Biochemist: The target is an ABC transporter ATP-binding protein from Lactobacillaceae, or possibly one domain of it: MTNKNLLVVEHLTKNYPKFHLTDISFALAPGTIMGLIGVNGAGKSTILKSIAGLVTPDEGTIVNAATDNLAVMLGETVYYPEKRLATITAITRRFYPTWDAAQYRYYLDFFKLDDHQRVKTLSTGMQIKYQLAVAMSHHAPVLILDEPTSGIDPVSRQAIGQVLQHYVADGQHSILFSTHITTDLAAVADTITYIHDGKLLYTAPKAAFSAHFKQQFGLKATDPLSFDEIMLKIERQVLVDAIPD

The starting minibinder is: MKAQIILIAQSALIIFENDEEIEKFIDQVQELSKKIKNGEEPLDDVFEALEDGNIEEAVKLLEEERKKYQ

A model of the two together, with the target as the first chain:
């Protein structure tokens, strides 16, 4: 049938007084999880916020397969502690005509969450799971996640990874997520996009991404190279080049 | 529907303790959003105030914008 990209970003440019996002272009294919990586301040949040419609680009275009149905988890959301989850759900679903209560119940059951609970009874990991359950229950083609596993335990990170992979498996959804937790990137992402100083440095399937930087750094294909090491070498090299003798 | 409206609703859930106040605020946002004409951005200042944690300013700005559309 169709293999149309679910998200197309072309020449995205945004200028702030002390930061410039310049000419960002990438596309997100159906059934794909893309990891967006780079150091803090490189532009990851600006890209995600631009796709979500919270930042108006100075130039470029963003085309989403479902213009008015985008699932987003941006930054750390901290609900009022006394709220019941069901109250949050009831308010949130008012904005989604495509809300699927059966799908929401499925994710609550998978995560072992009871939406009669108050926020204050949930760990950070449980709150992230609840937010994902809501975000994945209105059939948005594209799910945007800003640091979705930061600060939570490994078992919860694994459960979240399984749910994300399940979400894209039907070929009708795709995910763009940012993370600095490289083990989550290695386990979950299909493609990697590296943002450096407001520019797209490289984007490729995960294995090709690693192979590219092994070659660039003069390593053999069999040599180990972690994503942390890739980031360190890229960011150190730029700092050395920028500092005069 | 823009993500901005959703985030305004989420901010209200963070800021307001009283469920009745939340419902009223959100009803007012949704009512205004249906009346917005092309090229108008009356919720930008409301959202900015909420991002800054200025609850009273956000409520005041929303009331001011609603008057323009009555």
């Amino acid at each position: 049938m169709t293999n149309k990209n679910l998200l197309v970003v072309e020449h995205l440019t945004k200028n702030y007084p002390k930061f410039h996002l310049t000419d960002i272009s990438f596309a997100l294919a159906p059934g794909t999880i893309m990891g967006l990586i780079g150091v803090n301040g490189a532009g990851k949040s600006t890209i995600l916020k631009s796709i979500a419609g919270l930042v108006t680009p100075d130039e470029g275009t963003i085309v989403n397969a479902a213009t008015d149905n985008l699932a987003v988890m941006l930054g750390e959301t901290v609900y009022y502690p006394e709220k019941r989850l069901a109250t949050i759900t009831a308010i949130t679903r008012r904005f989604y005509p495509t809300w699927d209560a059966a799908q929401y119940r499925y994710y609550l059951d998978f995560f072992k969450l009871d939406d009669h609970q108050r926020v204050k009874t949930l760990s950070t990991g449980m709150q992230i799971k609840y937010q994902l359950a809501v975000a994945m229950s209105h059939h948005a083609p594209v799910l945007i996640l800003d640091e979705p596993t930061s600060g939570i335990d490994p078992v919860s990170r694994q459960a979240i990874g399984q749910v994300l992979q399940h979400y894209v498996a039907d070929g009708q959804h795709s995910i763009l997520f940012s993370t600095h937790i490289t083990t989550d990137l290695a386990a979950v992402a299909d493609t990697i996009t590296y943002i450096h100083d407001g520019k797209l440095l490289y984007t490729a399937p995960k294995a090709a991404f690693s192979a590219h930087f092994k070659q660039q750094f003069g390593l053999k294909a069999t040599d180990p190279l972690s994503f942390d090491e890739i980031m360190l070498k890229i960011e150190r090299q730029v700092l050395v080049d920028a500092i005069p003798d | 529907m823009k993500a901005q409206i959703i985030l305004i609703a989420q901010s209200a859930l963070i800021i307001f303790e009283n469920d009745e106040e939340i419902e009223k605020f959100i009803d007012q946002v949704q009512e205004l959003s249906k009346k917005i004409k092309n090229g108008e951005e009356p919720l930008d200042d409301v959202f900015e105030a909420l991002e800054d944690g200025n609850i009273e300013e956000a409520v005041k700005l929303l009331e001011e914008e609603r008057k323009k559309y009555q």

Structural biologist: Every structure and binding change here comes from a computational model judging predicted interfaces, not from measurement.

Biochemist: Should I expect glutamine 10 to leucine to leave binding intact, or change it?

Structural biologist: Change it for the better, the model predicts. In the binder's first helix, Gln10 only grazes target Tyr79, whereas leucine nestles against Tyr80, Ile88 and Ile91, a greasy patch that probably prefers a nonpolar partner. The pose shifts, and this variant becomes the incumbent.

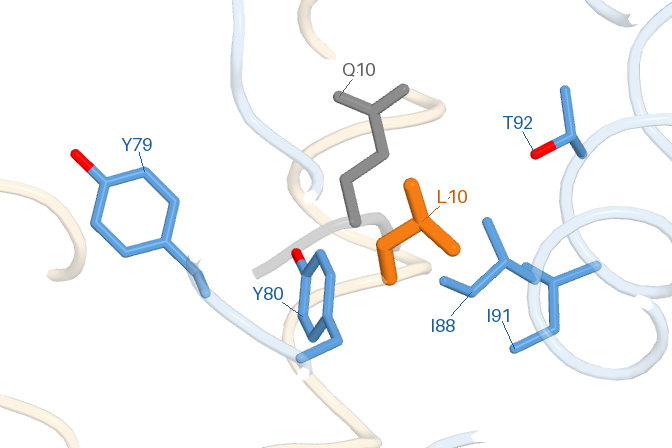
Glutamine 10 to leucine near target Tyr80, Ile88 and Ile91, with the old side chain gray, the new orange and the target blue. The close-ups each come from a single predicted structure, whose polar contacts are dashed; only those that persist from model to model count as bonds in the text.

Biochemist: Evaluate isoleucine 26 to tryptophan with glutamate 41 to asparagine.

Structural biologist: Predicted affinity drops sharply, and no reliable pose emerges. Ile26, in the second helix, lay against target Ile91 and Arg94, while the loop residue Glu41 hydrogen-bonded to target Thr56. Tryptophan may be too bulky, but either edit could be responsible.

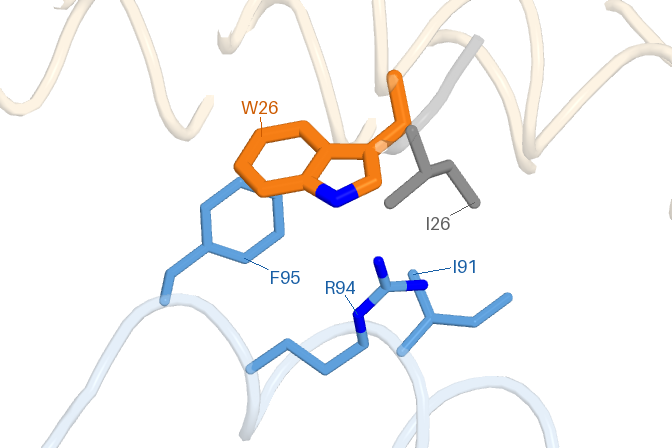
Isoleucine 26 to tryptophan, with target Ile91, Arg94 and Phe95.

Biochemist: Do lysine 2 to arginine and asparagine 54 to aspartate push affinity up or down?

Structural biologist: Up, in the prediction, so both are kept. Lys2 touched target Asp68, Phe95 and Tyr96, yet arginine merely brushes Gly53. Binder Met1 gains contact with Phe95, and binder position 54 has no steady partner either way. The contacts don't explain this gain.

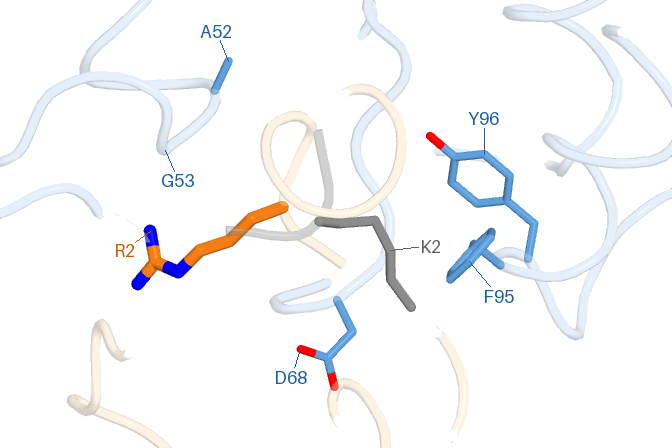
Lysine 2 to arginine, with target Gly53, Asp68, Phe95 and Tyr96.

Biochemist: Is isoleucine 14 to phenylalanine with serine 33 to methionine expected to enhance or reduce affinity?

Structural biologist: Expected to reduce it, so the incumbent stays. Phenylalanine rests on target Tyr80, which isoleucine only skimmed, and methionine newly reaches target Phe95 from the second helix. The added contact leaves the loss unexplained.

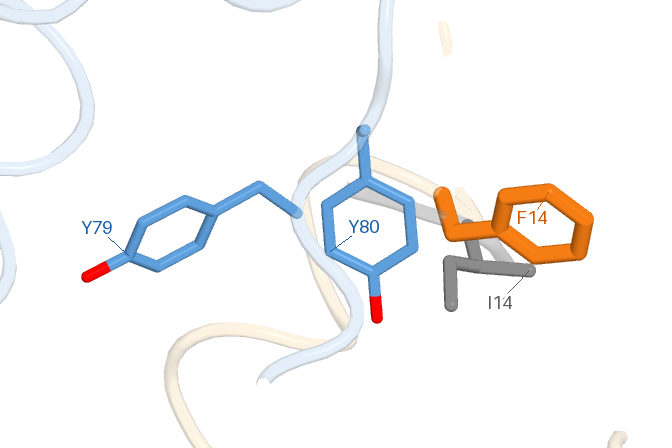
Isoleucine 14 to phenylalanine, with target Tyr79 and Tyr80.

Biochemist: Would isoleucine 26 to phenylalanine alone leave binding intact?

Structural biologist: No, predicted binding is far worse, with no dependable pose. Ile26 sits lightly against target Ile91, Arg94 and Phe95, and a rigid ring probably doesn't fit that space.

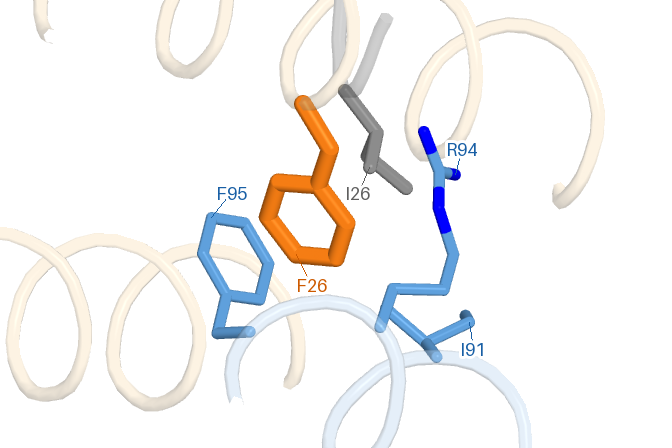
Isoleucine 26 to phenylalanine, with target Ile91, Arg94 and Phe95.

Biochemist: Evaluate isoleucine 5 to valine, leucine 13 to phenylalanine and glutamate 23 to glutamine together.

Structural biologist: Computed affinity falls steeply, and the model cannot place the binder confidently. Ile5 had no steady partner, but Leu13 lay on target Ile88 and Ile91, and Glu23 formed a salt bridge with target Arg94. Crowding or the lost charge could be to blame.

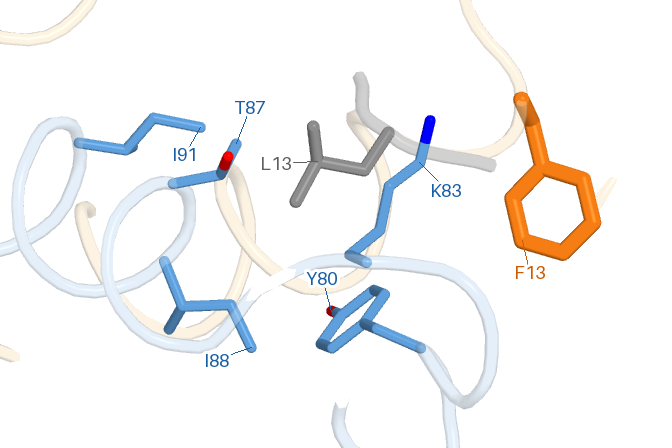
Leucine 13 to phenylalanine, laid onto the earlier pose, with target Tyr80, Ile88 and Ile91.

Biochemist: I'd welcome your opinion on which way alanine 3 to isoleucine with glutamine 4 to arginine pushes affinity.

Structural biologist: Neither direction, the model suggests, so neither edit is kept. Ala3 hardly reached target Ala52, while isoleucine meets Asp68 and Leu70. Arg4 trades glutamine's contact with target Leu54 for a hydrogen bond to the Gly53 backbone.

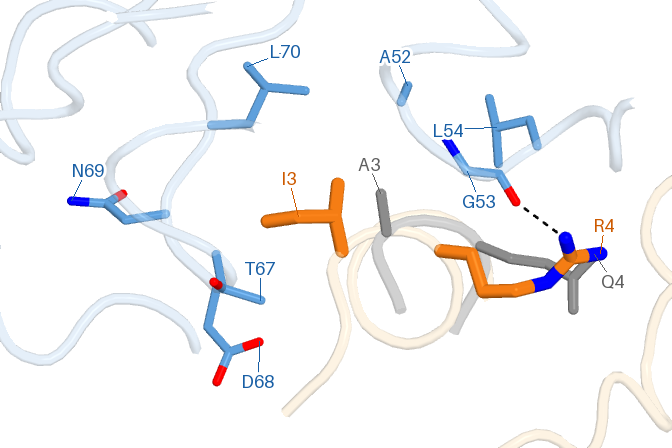
Alanine 3 to isoleucine and glutamine 4 to arginine, with the old binder laid onto the new pose, near target Gly53, Leu54, Asp68 and Leu70.

Biochemist: Is alanine 3 to isoleucine alone expected to be enhancing or reducing?

Structural biologist: Expected to be neither. The larger side chain reaches target Leu70, apparently to little effect, and the incumbent stands.

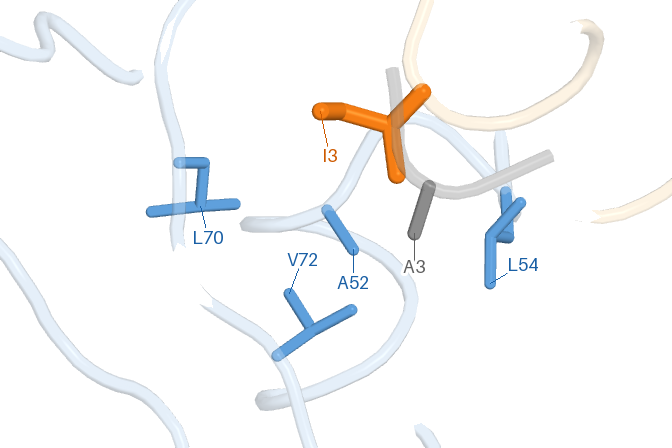
Alanine 3 to isoleucine, with target Ala52, Leu54, Leu70 and Val72.

Biochemist: Should I expect a change from alanine 3 to isoleucine, isoleucine 14 to aspartate and aspartate 27 to serine?

Structural biologist: Yes, a predicted improvement, and all three carry forward. Ile3 now settles on target Ala52, Leu54 and Val72, and Asp14 lies against Tyr80. Ser27 hydrogen-bonds to target Arg94, where aspartate had no steady contact in the incumbent. Since Ile3 alone was neutral, the gain probably needs at least one of its companions.

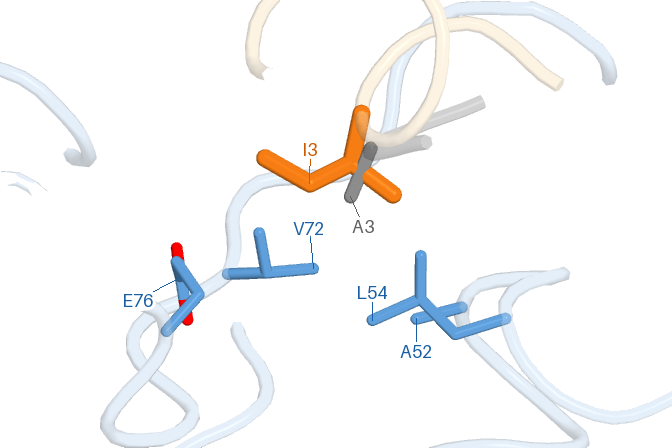
Alanine 3 to isoleucine, with target Ala52, Leu54 and Val72.

Biochemist: Evaluate isoleucine 3 to tyrosine with glutamine 30 to glutamate.

Structural biologist: Predicted affinity increases, making this the incumbent. Tyrosine gives up target Ala52, keeps Leu54 and Val72, and extends to Leu74. In the second helix, Glu30 replaces glutamine's hydrogen bonds to target Arg94 with a salt bridge, still touching Phe95. Wider nonpolar coverage and charge pairing could each help.

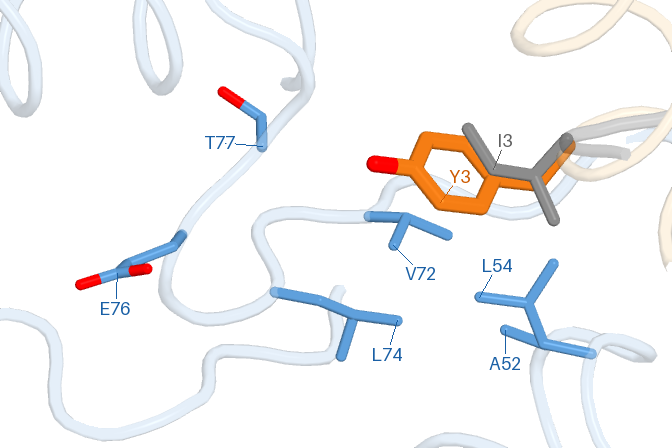
Isoleucine 3 to tyrosine, with target Ala52, Leu54, Val72 and Leu74.

Biochemist: Which way do glutamine 4 to arginine, serine 11 to lysine and glycine 39 to alanine push affinity?

Structural biologist: Down, by the prediction, so they are dropped. Arg4 adds a hydrogen bond to the backbone of target Leu54, Lys11 loses serine's faint touch on Tyr80, and loop position 39 stays out of contact. Binder Leu10 loses its hold on Tyr80 and Ile88, which may be the real cost.

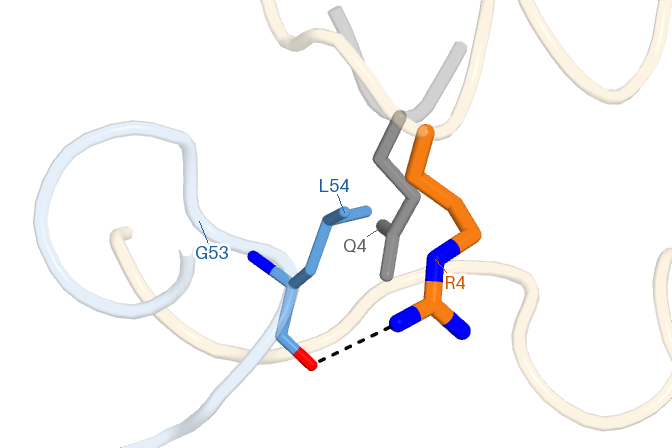
Glutamine 4 to arginine, with target Gly53 and Leu54.

Biochemist: Is tyrosine 3 to isoleucine with serine 11 to lysine expected to enhance or reduce affinity?

Structural biologist: Expected to reduce it, and the incumbent remains. Isoleucine falls short of target Leu74, lysine finds no steady partner, and binder Leu13 leaves target Tyr80. Either edit might account for the loss.

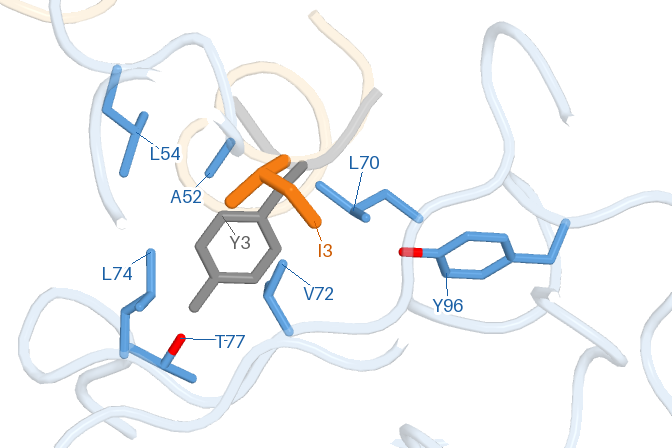
Tyrosine 3 to isoleucine, with target Leu54, Val72 and Leu74.

Biochemist: Should tyrosine 3 to isoleucine with serine 33 to leucine leave binding intact?

Structural biologist: No, the model makes it much worse. Ile3 only skims the target around Val72, while Leu33 touches Phe95 as serine did. Binder Ile5 comes off Phe95 and Leu10 off Tyr80, so the larger residue at 33 may be unseating the first helix, though it isn't tested alone.

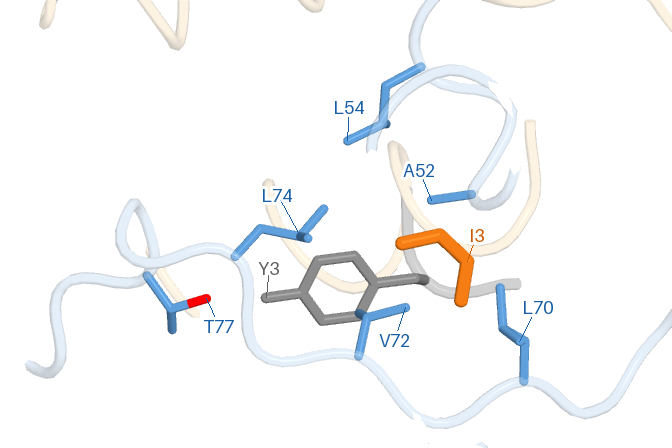
Tyrosine 3 to isoleucine, with target Ala52, Leu70, Val72 and Leu74.

Biochemist: Evaluate valine 29 to alanine with aspartate 44 to glutamine.

Structural biologist: Modelled affinity decreases, so neither is kept. Alanine still touches target Phe95, though with less surface to offer. In the third helix, Gln44 loses aspartate's hydrogen bond to target Thr56. Both could contribute.

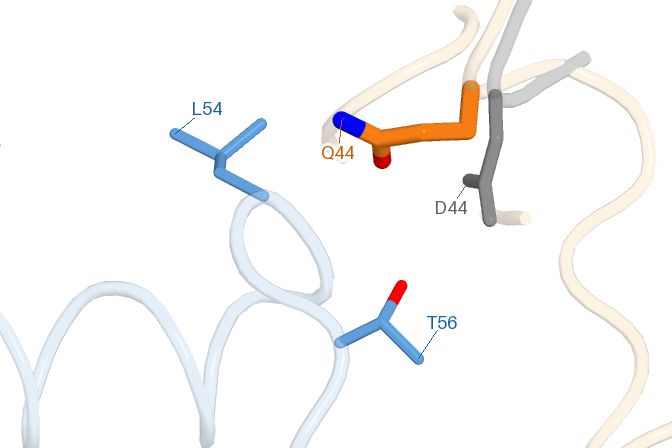
Aspartate 44 to glutamine, with target Leu54 and Thr56.

Biochemist: Your opinion on isoleucine 26 to glutamine: up or down?

Structural biologist: Far down in the prediction, with no trustworthy pose. Ile26 fits against target Ile91, Arg94 and Phe95, where a polar amide is probably unwelcome. Since aromatic rings also fare badly, both shape and nonpolar character seem to matter.

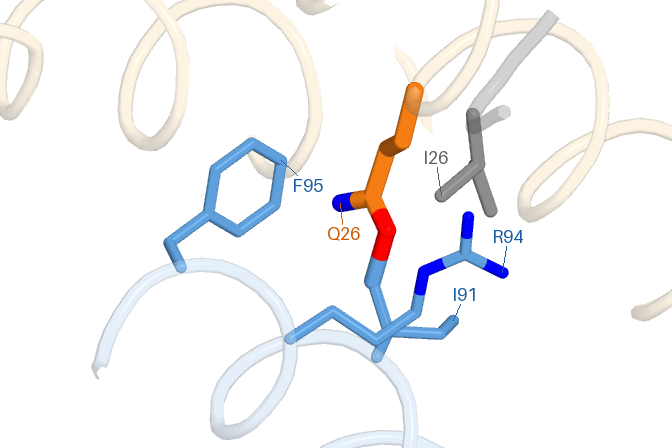
Isoleucine 26 to glutamine, with target Ile91, Arg94 and Phe95.

Biochemist: Is the combination of tyrosine 3 to isoleucine, serine 11 to lysine and aspartate 19 to glutamate expected to be enhancing or reducing?

Structural biologist: Expected to be reducing, so the incumbent holds. Ile3 again misses target Leu74, Lys11 grazes Tyr80 much as serine did, and position 19 has no steady contact either way. Binder Leu10 lets go of Tyr80, a plausible source of the loss.

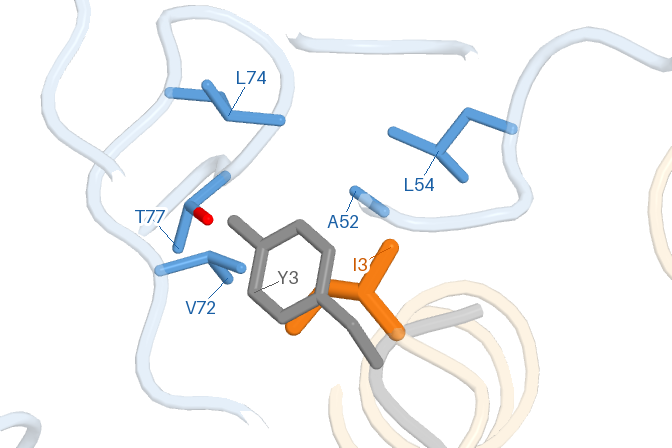
Tyrosine 3 to isoleucine, with target Leu54, Val72 and Leu74.

Biochemist: Should I expect glutamine 4 to arginine with isoleucine 5 to alanine to change binding?

Structural biologist: Predicted binding stays about the same, and the incumbent is retained. Arg4 stays on target Leu54 and adds a hydrogen bond to the Gly53 backbone, while Ala5 still touches Phe95. Both positions appear tolerant, unless their effects cancel.

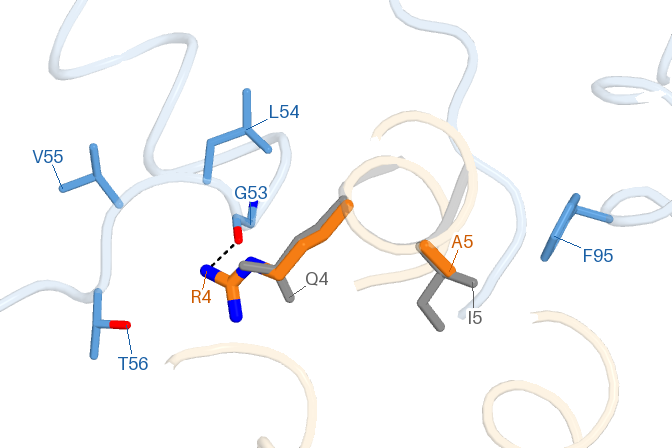
Glutamine 4 to arginine and isoleucine 5 to alanine, with target Gly53, Leu54 and Phe95.

Biochemist: Which design is best overall?

Structural biologist: The incumbent, which has a confident modelled interface and is predicted to bind far better than the start. It carries Arg2, Tyr3, Leu10, Asp14, Ser27, Glu30 and Asp54: MRYQIILIALSALDIFENDEEIEKFISQVEELSKKIKNGEEPLDDVFEALEDGDIEEAVKLLEEERKKYQ

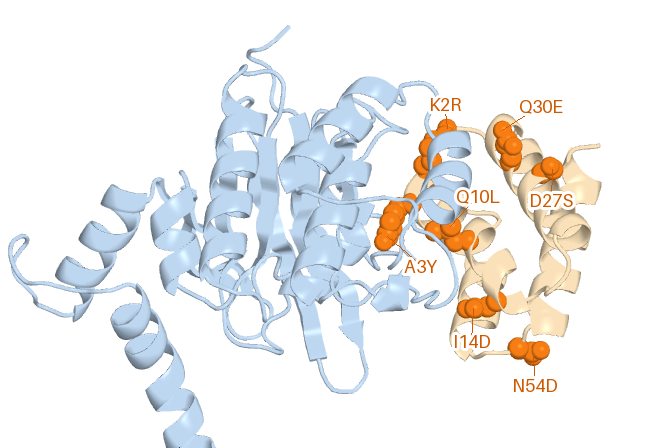
The final complex, with the target pale blue, the binder pale orange and side chains that differ from the start as orange spheres.

Biochemist: What does this target want from a binder?

Structural biologist: The predictions favor aliphatic side chains on the patch formed by target Tyr80, Ile88, Ile91 and Phe95. Binder Leu10 and Ile26 have the clearest support, with Leu13 alongside. Target Phe95 is also surrounded by binder Ile5, Ile6, Ala9, Val29 and Ser33.

With less certainty, since these edits come in groups, they favor tyrosine at binder position 3 across target Leu54, Val72 and Leu74. Target Arg94 suits acidic or hydrogen-bonding partners, here Glu23, Ser27 and Glu30, while binder Glu41 and Asp44 hydrogen-bond to target Thr56.

Above all, the predictions argue against aromatic rings or glutamine at binder position 26. Variants with lysine at 11 or larger residues at 33 also fare worse, though never with those edits alone, and several weaker variants loosen binder Leu10 from target Tyr80. Extra contact by itself does not assure better predicted binding.